A tyrosine on a surface helix marked the site on 6-phosphogluconolactonase, from Pseudomonadota, against which this nanobody was designed. The site also took in a valine-rich strand and the end of the chain. Every structure and every shift in binding described here came from computation, not measurement.

The target's sequence: MKPVRGELVVVPDAKAFAEYGARLFAEEAAAARGRFVAGLAGGSTPRALYERLAAAPWRDSIDWTRIDLVLGDERFVAPDDDKSNVRMIRDALTAHLPAAPRLHQVPFDGMTVDQAAAAYQQDLAEVHGAATLDPSRPFFDLCLLGMGDDGHTASLLPGQDDLLGERQRWVIPVTKGRPEARVTLTYPILESARVVVFLVSGAGKRDMLDRVLSGSDRDVPAARLRPVGRLIWLADRDAAGRWAD

The starting nanobody's sequence: QVQLQESGGGLVQAGGSLRLSCTTSGVTSSIVALSWFRQAPGEEREFVGAIYTGFGSTYYADSVKGRFTISRDNAKNTFYLQMNSLKTEDTAVYYCAAVNMFILEFPEENFNYWGQGTQVTVSS

Predicted starting complex, target first:
């Protein structure tokens, strides 16, 4: 079976999942001519990938000083909070590296979530070297995204038309539908990517992934994402279900 | 489903060259790895080499390293095995095999789709 959009890569287990992701990251970073801009997701699925990157041989083959790490979304909490994506990324990846990449955290102290989103957009515009997006010069070299069992990605939540319809701002606050406020990247910047990889693991994702890959649900947030470059669905056997056959 | 068909086998003298083709059809975009195996009479099927379709990286058995090269032509949905400096011990039926998963090791049980094979005979 062929997905309606993108490329499907199925892995047999968590080890192969982490290995595929790490190899892809390393190869895309090696191919980049200048700085390498990567988008990182939170959650349990990418943690093993980050740990794999932080280990030989990938840790040692990547020039981390050329890398900008950007969050696809973040909980509006202190950066050392257990719920913080940047804390997980530090613990699983950057704390173990021989040289520090530029890790672009969402600011928190002394500001509202609206102010944090605006500040993060300014930081990302500086990373990009422009305040506008150009399909011929994508923002991301590689953007790693999760997908919820409800089809959300980043903090672009199903049924919130303001989030899903945002086409001007790169970064917006999310104040409804979750216990903590969030800062999320929007479709314009997430789609400004040479490669987007959806990281999808576990049987709990099987139904949603099947609907997205088959095209039977085109309205959930993950199904709407249209990168300027490649789209890859990376799935373990449990999430892929009949698509693994 | 994926279907595989080998071609290009035949008789060649030792030291010569031969190129095998593996034409793929069906849901070919699902192929993540493609491998060549060979089987001499009375022996078990042995690994020759593999390619990851997405990464393009190749791997070879020690017995063929430096002599055999795997390549692909996406427009023709075809993979090739270029065999140079052939030896009589390269005589075998050659099979292409494919899998729709990113596997880390290339034993024959990891491959789900198999061609019918093509005979290569290397004469002294």

Residues were numbered sequentially along each chain, without an antibody scheme. At the start, the binder's third loop, CDR3, set Met101 and Phe102 against the target's strand at Val10, and Leu104 against the helix. From CDR2, Phe55 lay against the target's tyrosine, Tyr20.

The first design combined Phe55→Ile and Met101→Ile, and was predicted to bind far less strongly than the start. Phe55 had covered the target's Tyr20, Arg23, Leu24 and Glu27, while Met101 had rested on its Val10, Pro12 and Arg237. Branched isoleucine may have replaced either the flat ring or the flexible chain poorly, but no reliable placement emerged to show which.

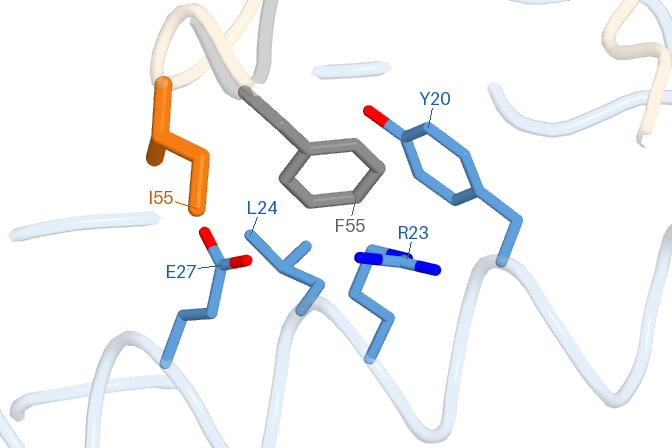
Phe55→Ile overlaid on the starting pose, with the old side chain gray, the new one orange, and target Tyr20, Arg23, Leu24 and Glu27 blue. In every panel, a dashed line is a polar contact in that particular model; the text counts only contacts that most of the models share.

With Asn100→Val and Phe102→Tyr, the binder was expected to bind more readily than the start. Val100 gave up a hydrogen bond to the backbone of target Ala244, although Met101 now leaned on that residue. Tyr102 kept the backbone-to-backbone hydrogen bond with target Val10 and the packing against Tyr20, but lost contact with Glu19. These contacts did not clearly explain the gain. Both swaps were carried forward.

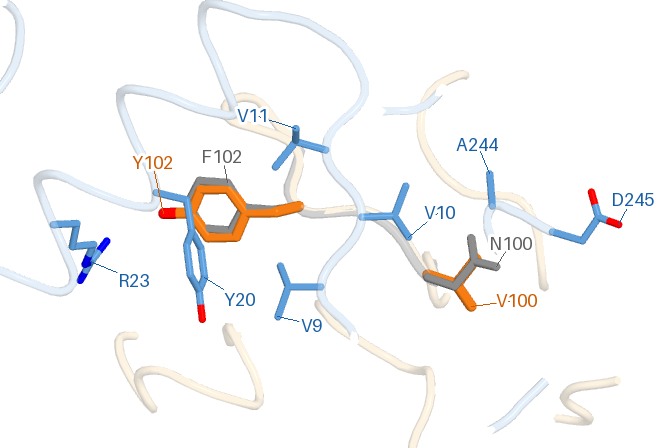
Phe102→Tyr and Asn100→Val, with target Val10, Tyr20, Ala244 and Asp245.

The affinity of the Phe55→Tyr and Tyr102→Trp design was estimated to be far lower than that of the best design so far. Both original rings had touched target Tyr20, and the variant could not be positioned with confidence. Each swap kept an aromatic side chain but enlarged it, suggesting limited room at one or both positions.

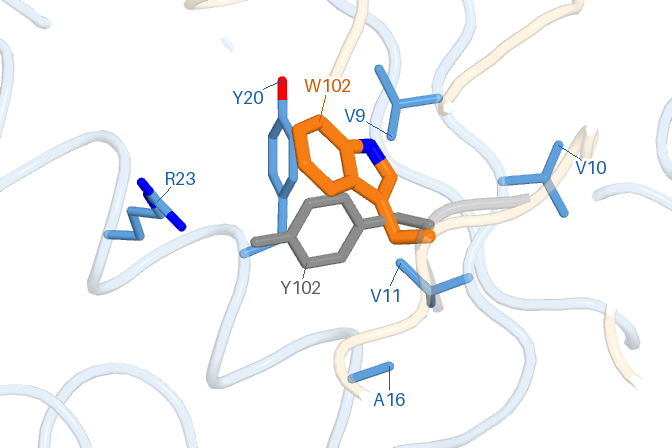
Tyr102→Trp overlaid on the earlier pose, near target Val10, Ala16 and Tyr20.

As for Ser29→Ile and Tyr102→Ile, the binder ended up with far worse predicted binding. Ser29, in CDR1, had only grazed target Lys2, whereas Tyr102 had bridged strand and helix. Losing the ring seemed the likelier cause, though the new arrangement was uncertain and neither swap was tested alone.

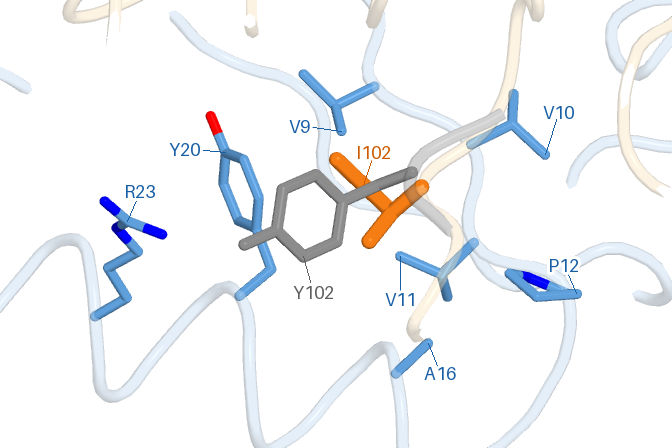
Tyr102→Ile overlaid on the earlier pose, near target Val10, Pro12 and Tyr20.

The pair Val99→Ala and Asn100 restored (Val100→Asn) outperformed the best design so far in predicted binding. Where Val100 had merely brushed the target, Asn100 hydrogen-bonded to the backbone of its Ala244 and Asp245. An amide plausibly suited that polar chain end. Position 99 made no lasting target contact in either form, but could have influenced the loop's shape. Both swaps were kept, alongside Tyr102.

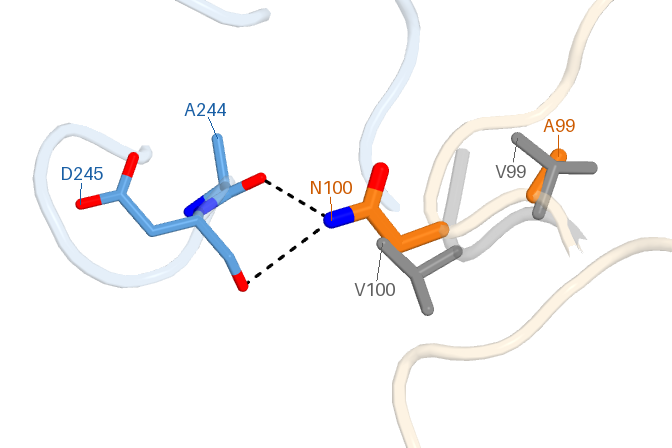
Val100→Asn and Val99→Ala, with target Ala244 and Asp245.

The design carrying Phe55→Ile and Ser57→Arg was computed to bind far less strongly than the best design so far. It removed both the ring lying on the helix and the serine that hydrogen-bonded to target Arg23. The new arginine might have repelled Arg23, but no dependable structure was available to confirm this.

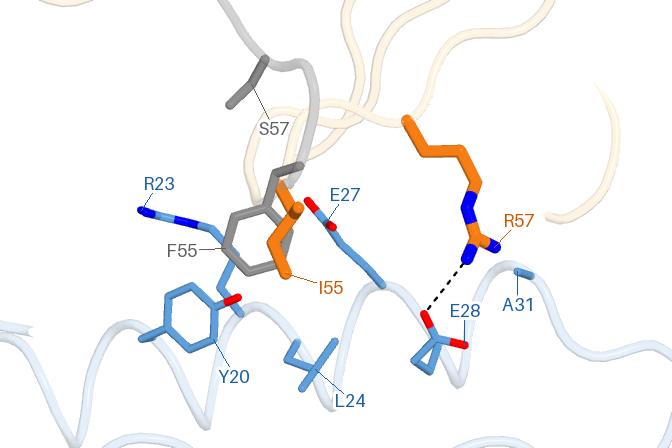
Phe55→Ile and Ser57→Arg, with target Tyr20, Arg23, Leu24 and Glu27.

Given Asn100→Val and Met101→Leu, the binder was predicted to engage the target far less readily. The hydrogen bonds from position 100 disappeared, and Leu101 touched target Val10 and Pro12 but no longer Arg237. A new contact between Tyr102 and target Val11 did not compensate. Since Val100 had appeared in an earlier improvement, methionine's longer reach may have mattered too.

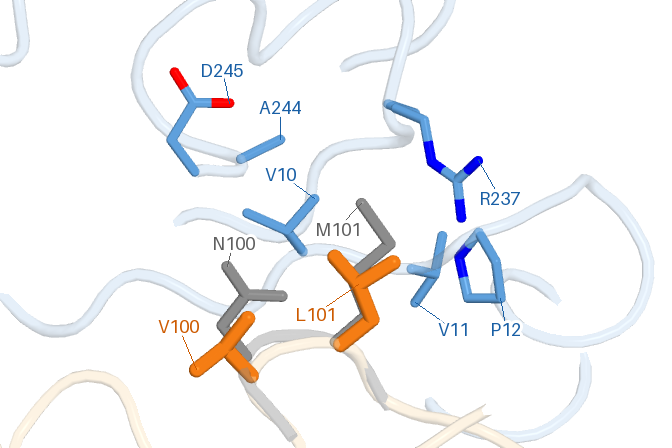
Met101→Leu and Asn100→Val, with target Val10, Pro12, Arg237 and Ala244.

Estimated affinity for the Ser30→Arg and Phe55→Leu design fell far below that of the best design so far. Ser30 had made no consistent target contact, so suspicion fell on position 55, where leucine kept the hydrophobic character but lacked a broad, flat face. Without a trustworthy model of the complex, this remained an inference.

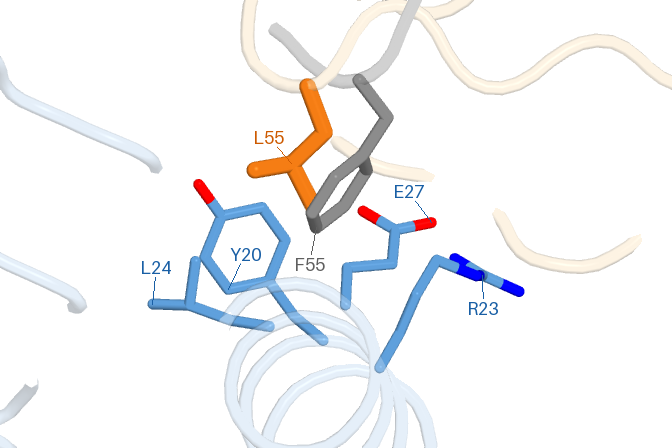
Phe55→Leu, with target Tyr20, Arg23, Leu24 and Glu27.

Met101→Asp and Tyr102→Lys left the binder far worse off in predicted binding. The swaps put charges where side chains had rested on the target's Val10, Pro12 and Tyr20, and no convincing pose emerged. Stripping water from a charge is costly, and this largely nonpolar patch probably offered little in return, even with target Arg237 nearby.

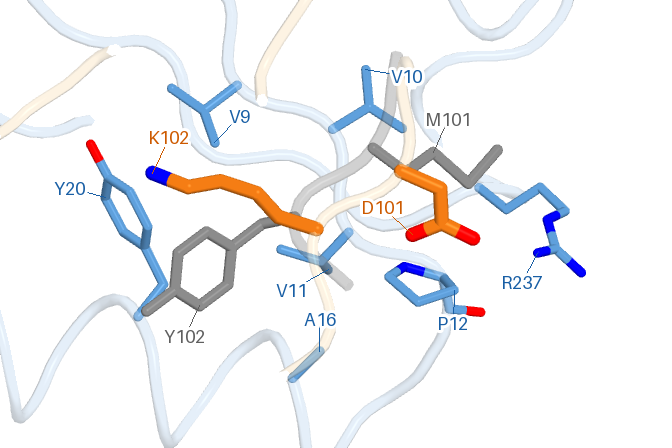
Tyr102→Lys and Met101→Asp overlaid on the earlier pose, near target Val10, Pro12, Tyr20 and Arg237.

Together, Tyr52→Met and Tyr113→Ala were predicted to underperform the best design so far by a wide margin. The tyrosines had lightly touched target Arg23 and Asp245 respectively, and their replacements held no stable contact. Such small losses did not explain the drop; perhaps the rings had supported the binder's own loops.

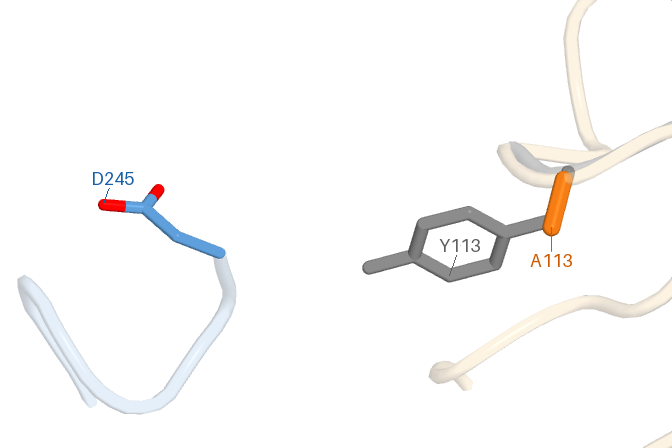
Tyr113→Ala, with target Asp245.

When Asn100→Val and Met101→Ile were assessed, the design was expected to bind far less strongly than the best so far. Ile101 lay against target Val10, Val11 and Pro12, and Tyr102 also reached Val11. As in the leucine design, however, the Arg237 contact and the hydrogen bonds to the target's chain end were gone, and extra packing on the strand apparently could not replace them.

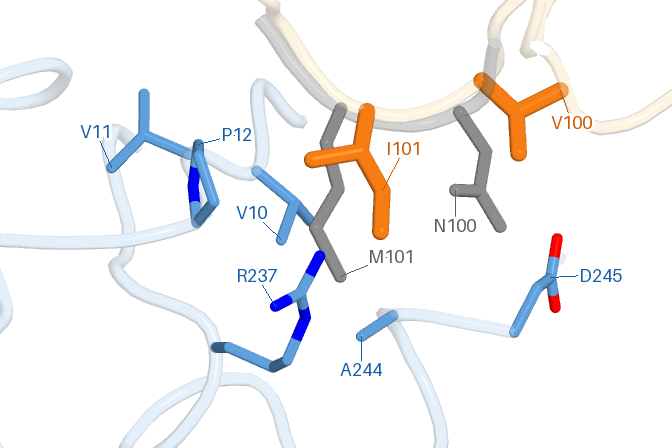
Met101→Ile and Asn100→Val, with target Val10, Val11, Pro12, Arg237 and Asp245.

With Tyr102→Asn and Tyr113→Arg, the binder was modelled as binding far less readily. Its position became uncertain, so any pairing of Arg113 with target Asp245 remained speculative. Asn102 could in principle have kept the backbone bond to target Val10, but had no ring to lay against Tyr20.

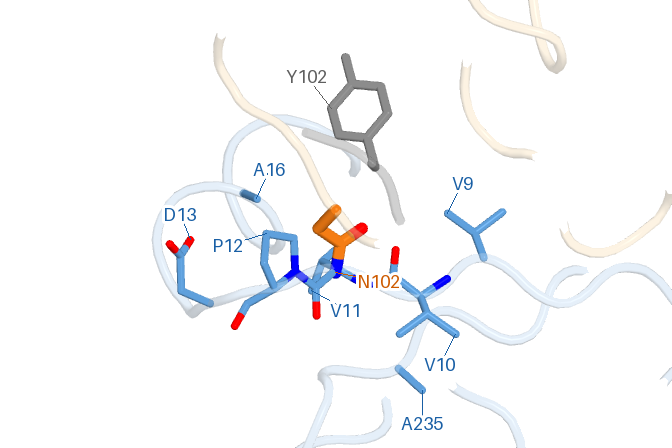
Tyr102→Asn overlaid on the earlier pose, near target Val10, Pro12 and Ala16.

The Phe55→Met and Ser57→Glu design had a far lower estimated affinity than the best design so far. Glutamate might have replaced serine's hydrogen bond to target Arg23 with a salt bridge, but no reliable complex supported that. Flexible methionine may have covered the helix poorly, or the new charge may have met repulsion from target Glu27.

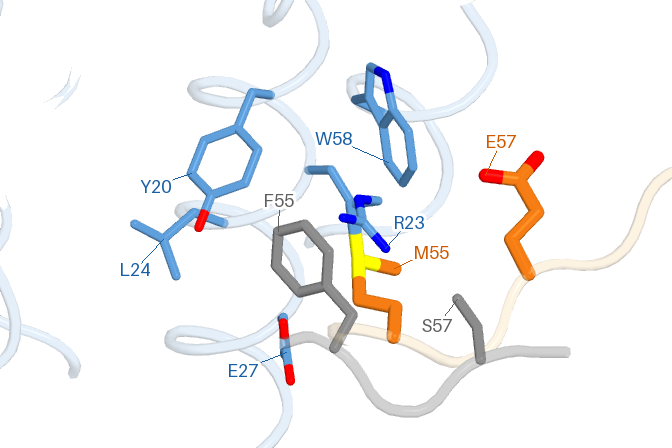
Phe55→Met and Ser57→Glu, with target Tyr20, Arg23, Leu24 and Glu27.

As for Phe55→Tyr and Leu104→Trp, predicted binding ended up far worse. Leu104 had nestled against target Lys15, Ala16 and Glu19, on the same helix that Phe55 covered further along. The added hydroxyl or the bulky indole could have crowded that helix, though the variant could not be placed well enough to tell.

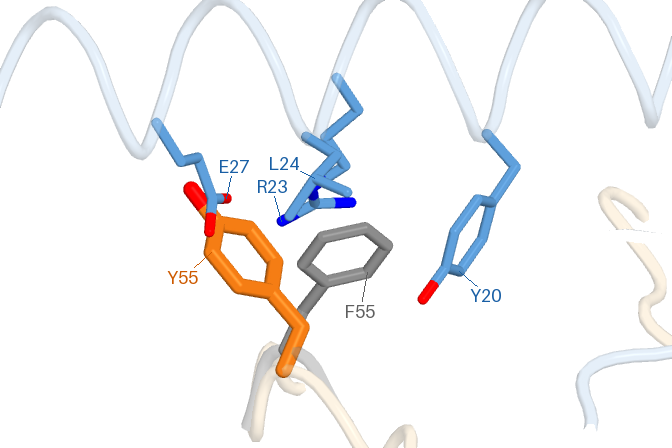
Phe55→Tyr overlaid on the earlier pose, near target Tyr20, Arg23, Leu24 and Glu27.

The combination of Val32→Gln and Tyr59→Glu outperformed the best design so far in computed binding. Val32 had made no regular target contact, but the longer, polar Gln32 hydrogen-bonded to the backbone of target Leu8 and rested against Val9. Glu59 lost the tyrosine's hydrogen bond to target Arg23. The added hold on the strand plausibly outweighed that loss, though the swaps were not separated. Both were carried forward.

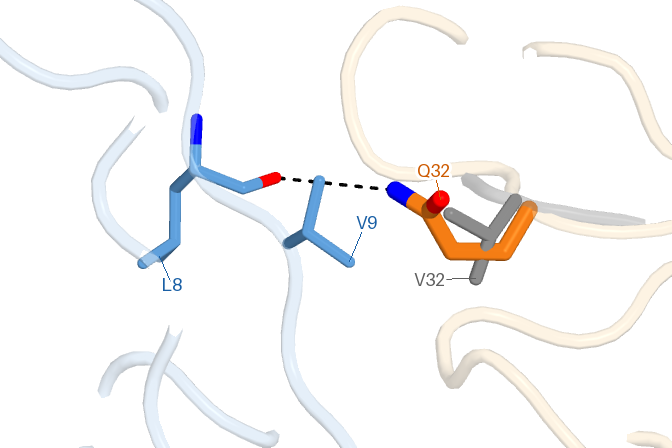
Val32→Gln, with target Leu8 and Val9.

The design with Ile103→Ser and Leu104→Thr was predicted to bind far less strongly than the best design so far. Ser103 sat more firmly against target Pro12, and the binder's Glu105 gained a salt bridge with Lys15. Yet Thr104 touched only target Glu19, giving up Lys15 and Ala16. Leucine's nonpolar coverage may have been worth more than those gains.

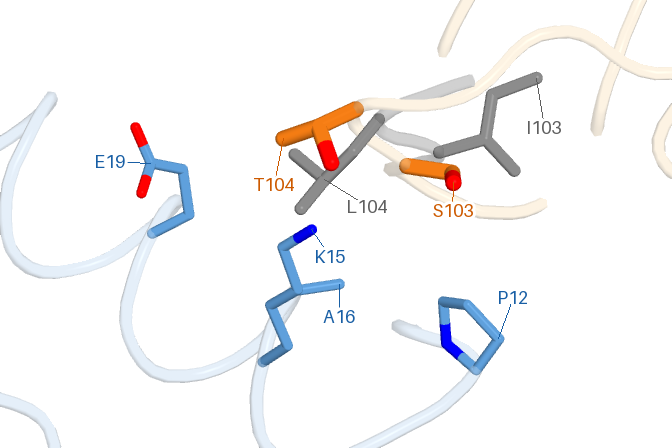
Leu104→Thr and Ile103→Ser, with target Pro12, Lys15, Ala16 and Glu19.

The best design overall differed from the start by Val32→Gln, Tyr59→Glu, Val99→Ala and Phe102→Tyr. It was predicted to bind far better than the start, with a confidently modelled interface.

Its sequence: QVQLQESGGGLVQAGGSLRLSCTTSGVTSSIQALSWFRQAPGEEREFVGAIYTGFGSTEYADSVKGRFTISRDNAKNTFYLQMNSLKTEDTAVYYCAAANMYILEFPEENFNYWGQGTQVTVSS

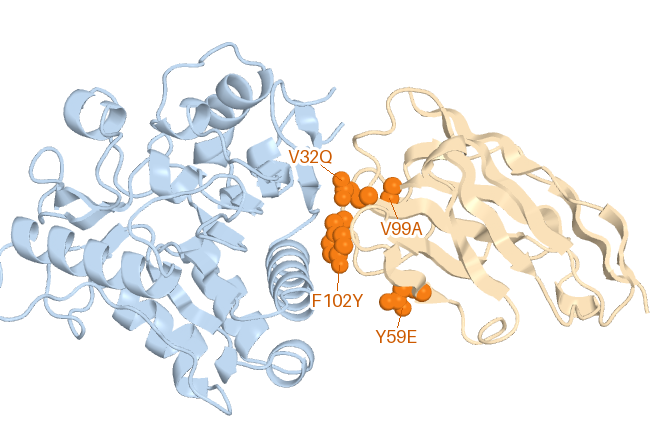
The final complex, with the target pale blue, the binder pale orange, and side chains that differ from the start as orange spheres.

The predictions favored a binder that held the target's strand, helix and chain end together. Along the strand, this meant glutamine at 32 bonding to the Leu8 backbone, flexible methionine at 101 spanning Val10, Pro12 and Arg237, and tyrosine at 102 pairing its backbone with Val10 while packing against Tyr20. On the helix, it meant phenylalanine at 55, a small serine at 57 bonding to Arg23, and leucine at 104. At the chain end, it meant asparagine at 100 bonding to the Ala244 backbone.

Designs fared poorly in the predictions when they replaced the binder's Phe55 or Met101, charged position 57, made 102 larger or nonaromatic, resized Leu104, or removed Tyr52 and Tyr113 together. Because swaps always came in pairs, these preferences were inferences, best supported at positions 55, 101 and 102, where several different replacements pointed the same way.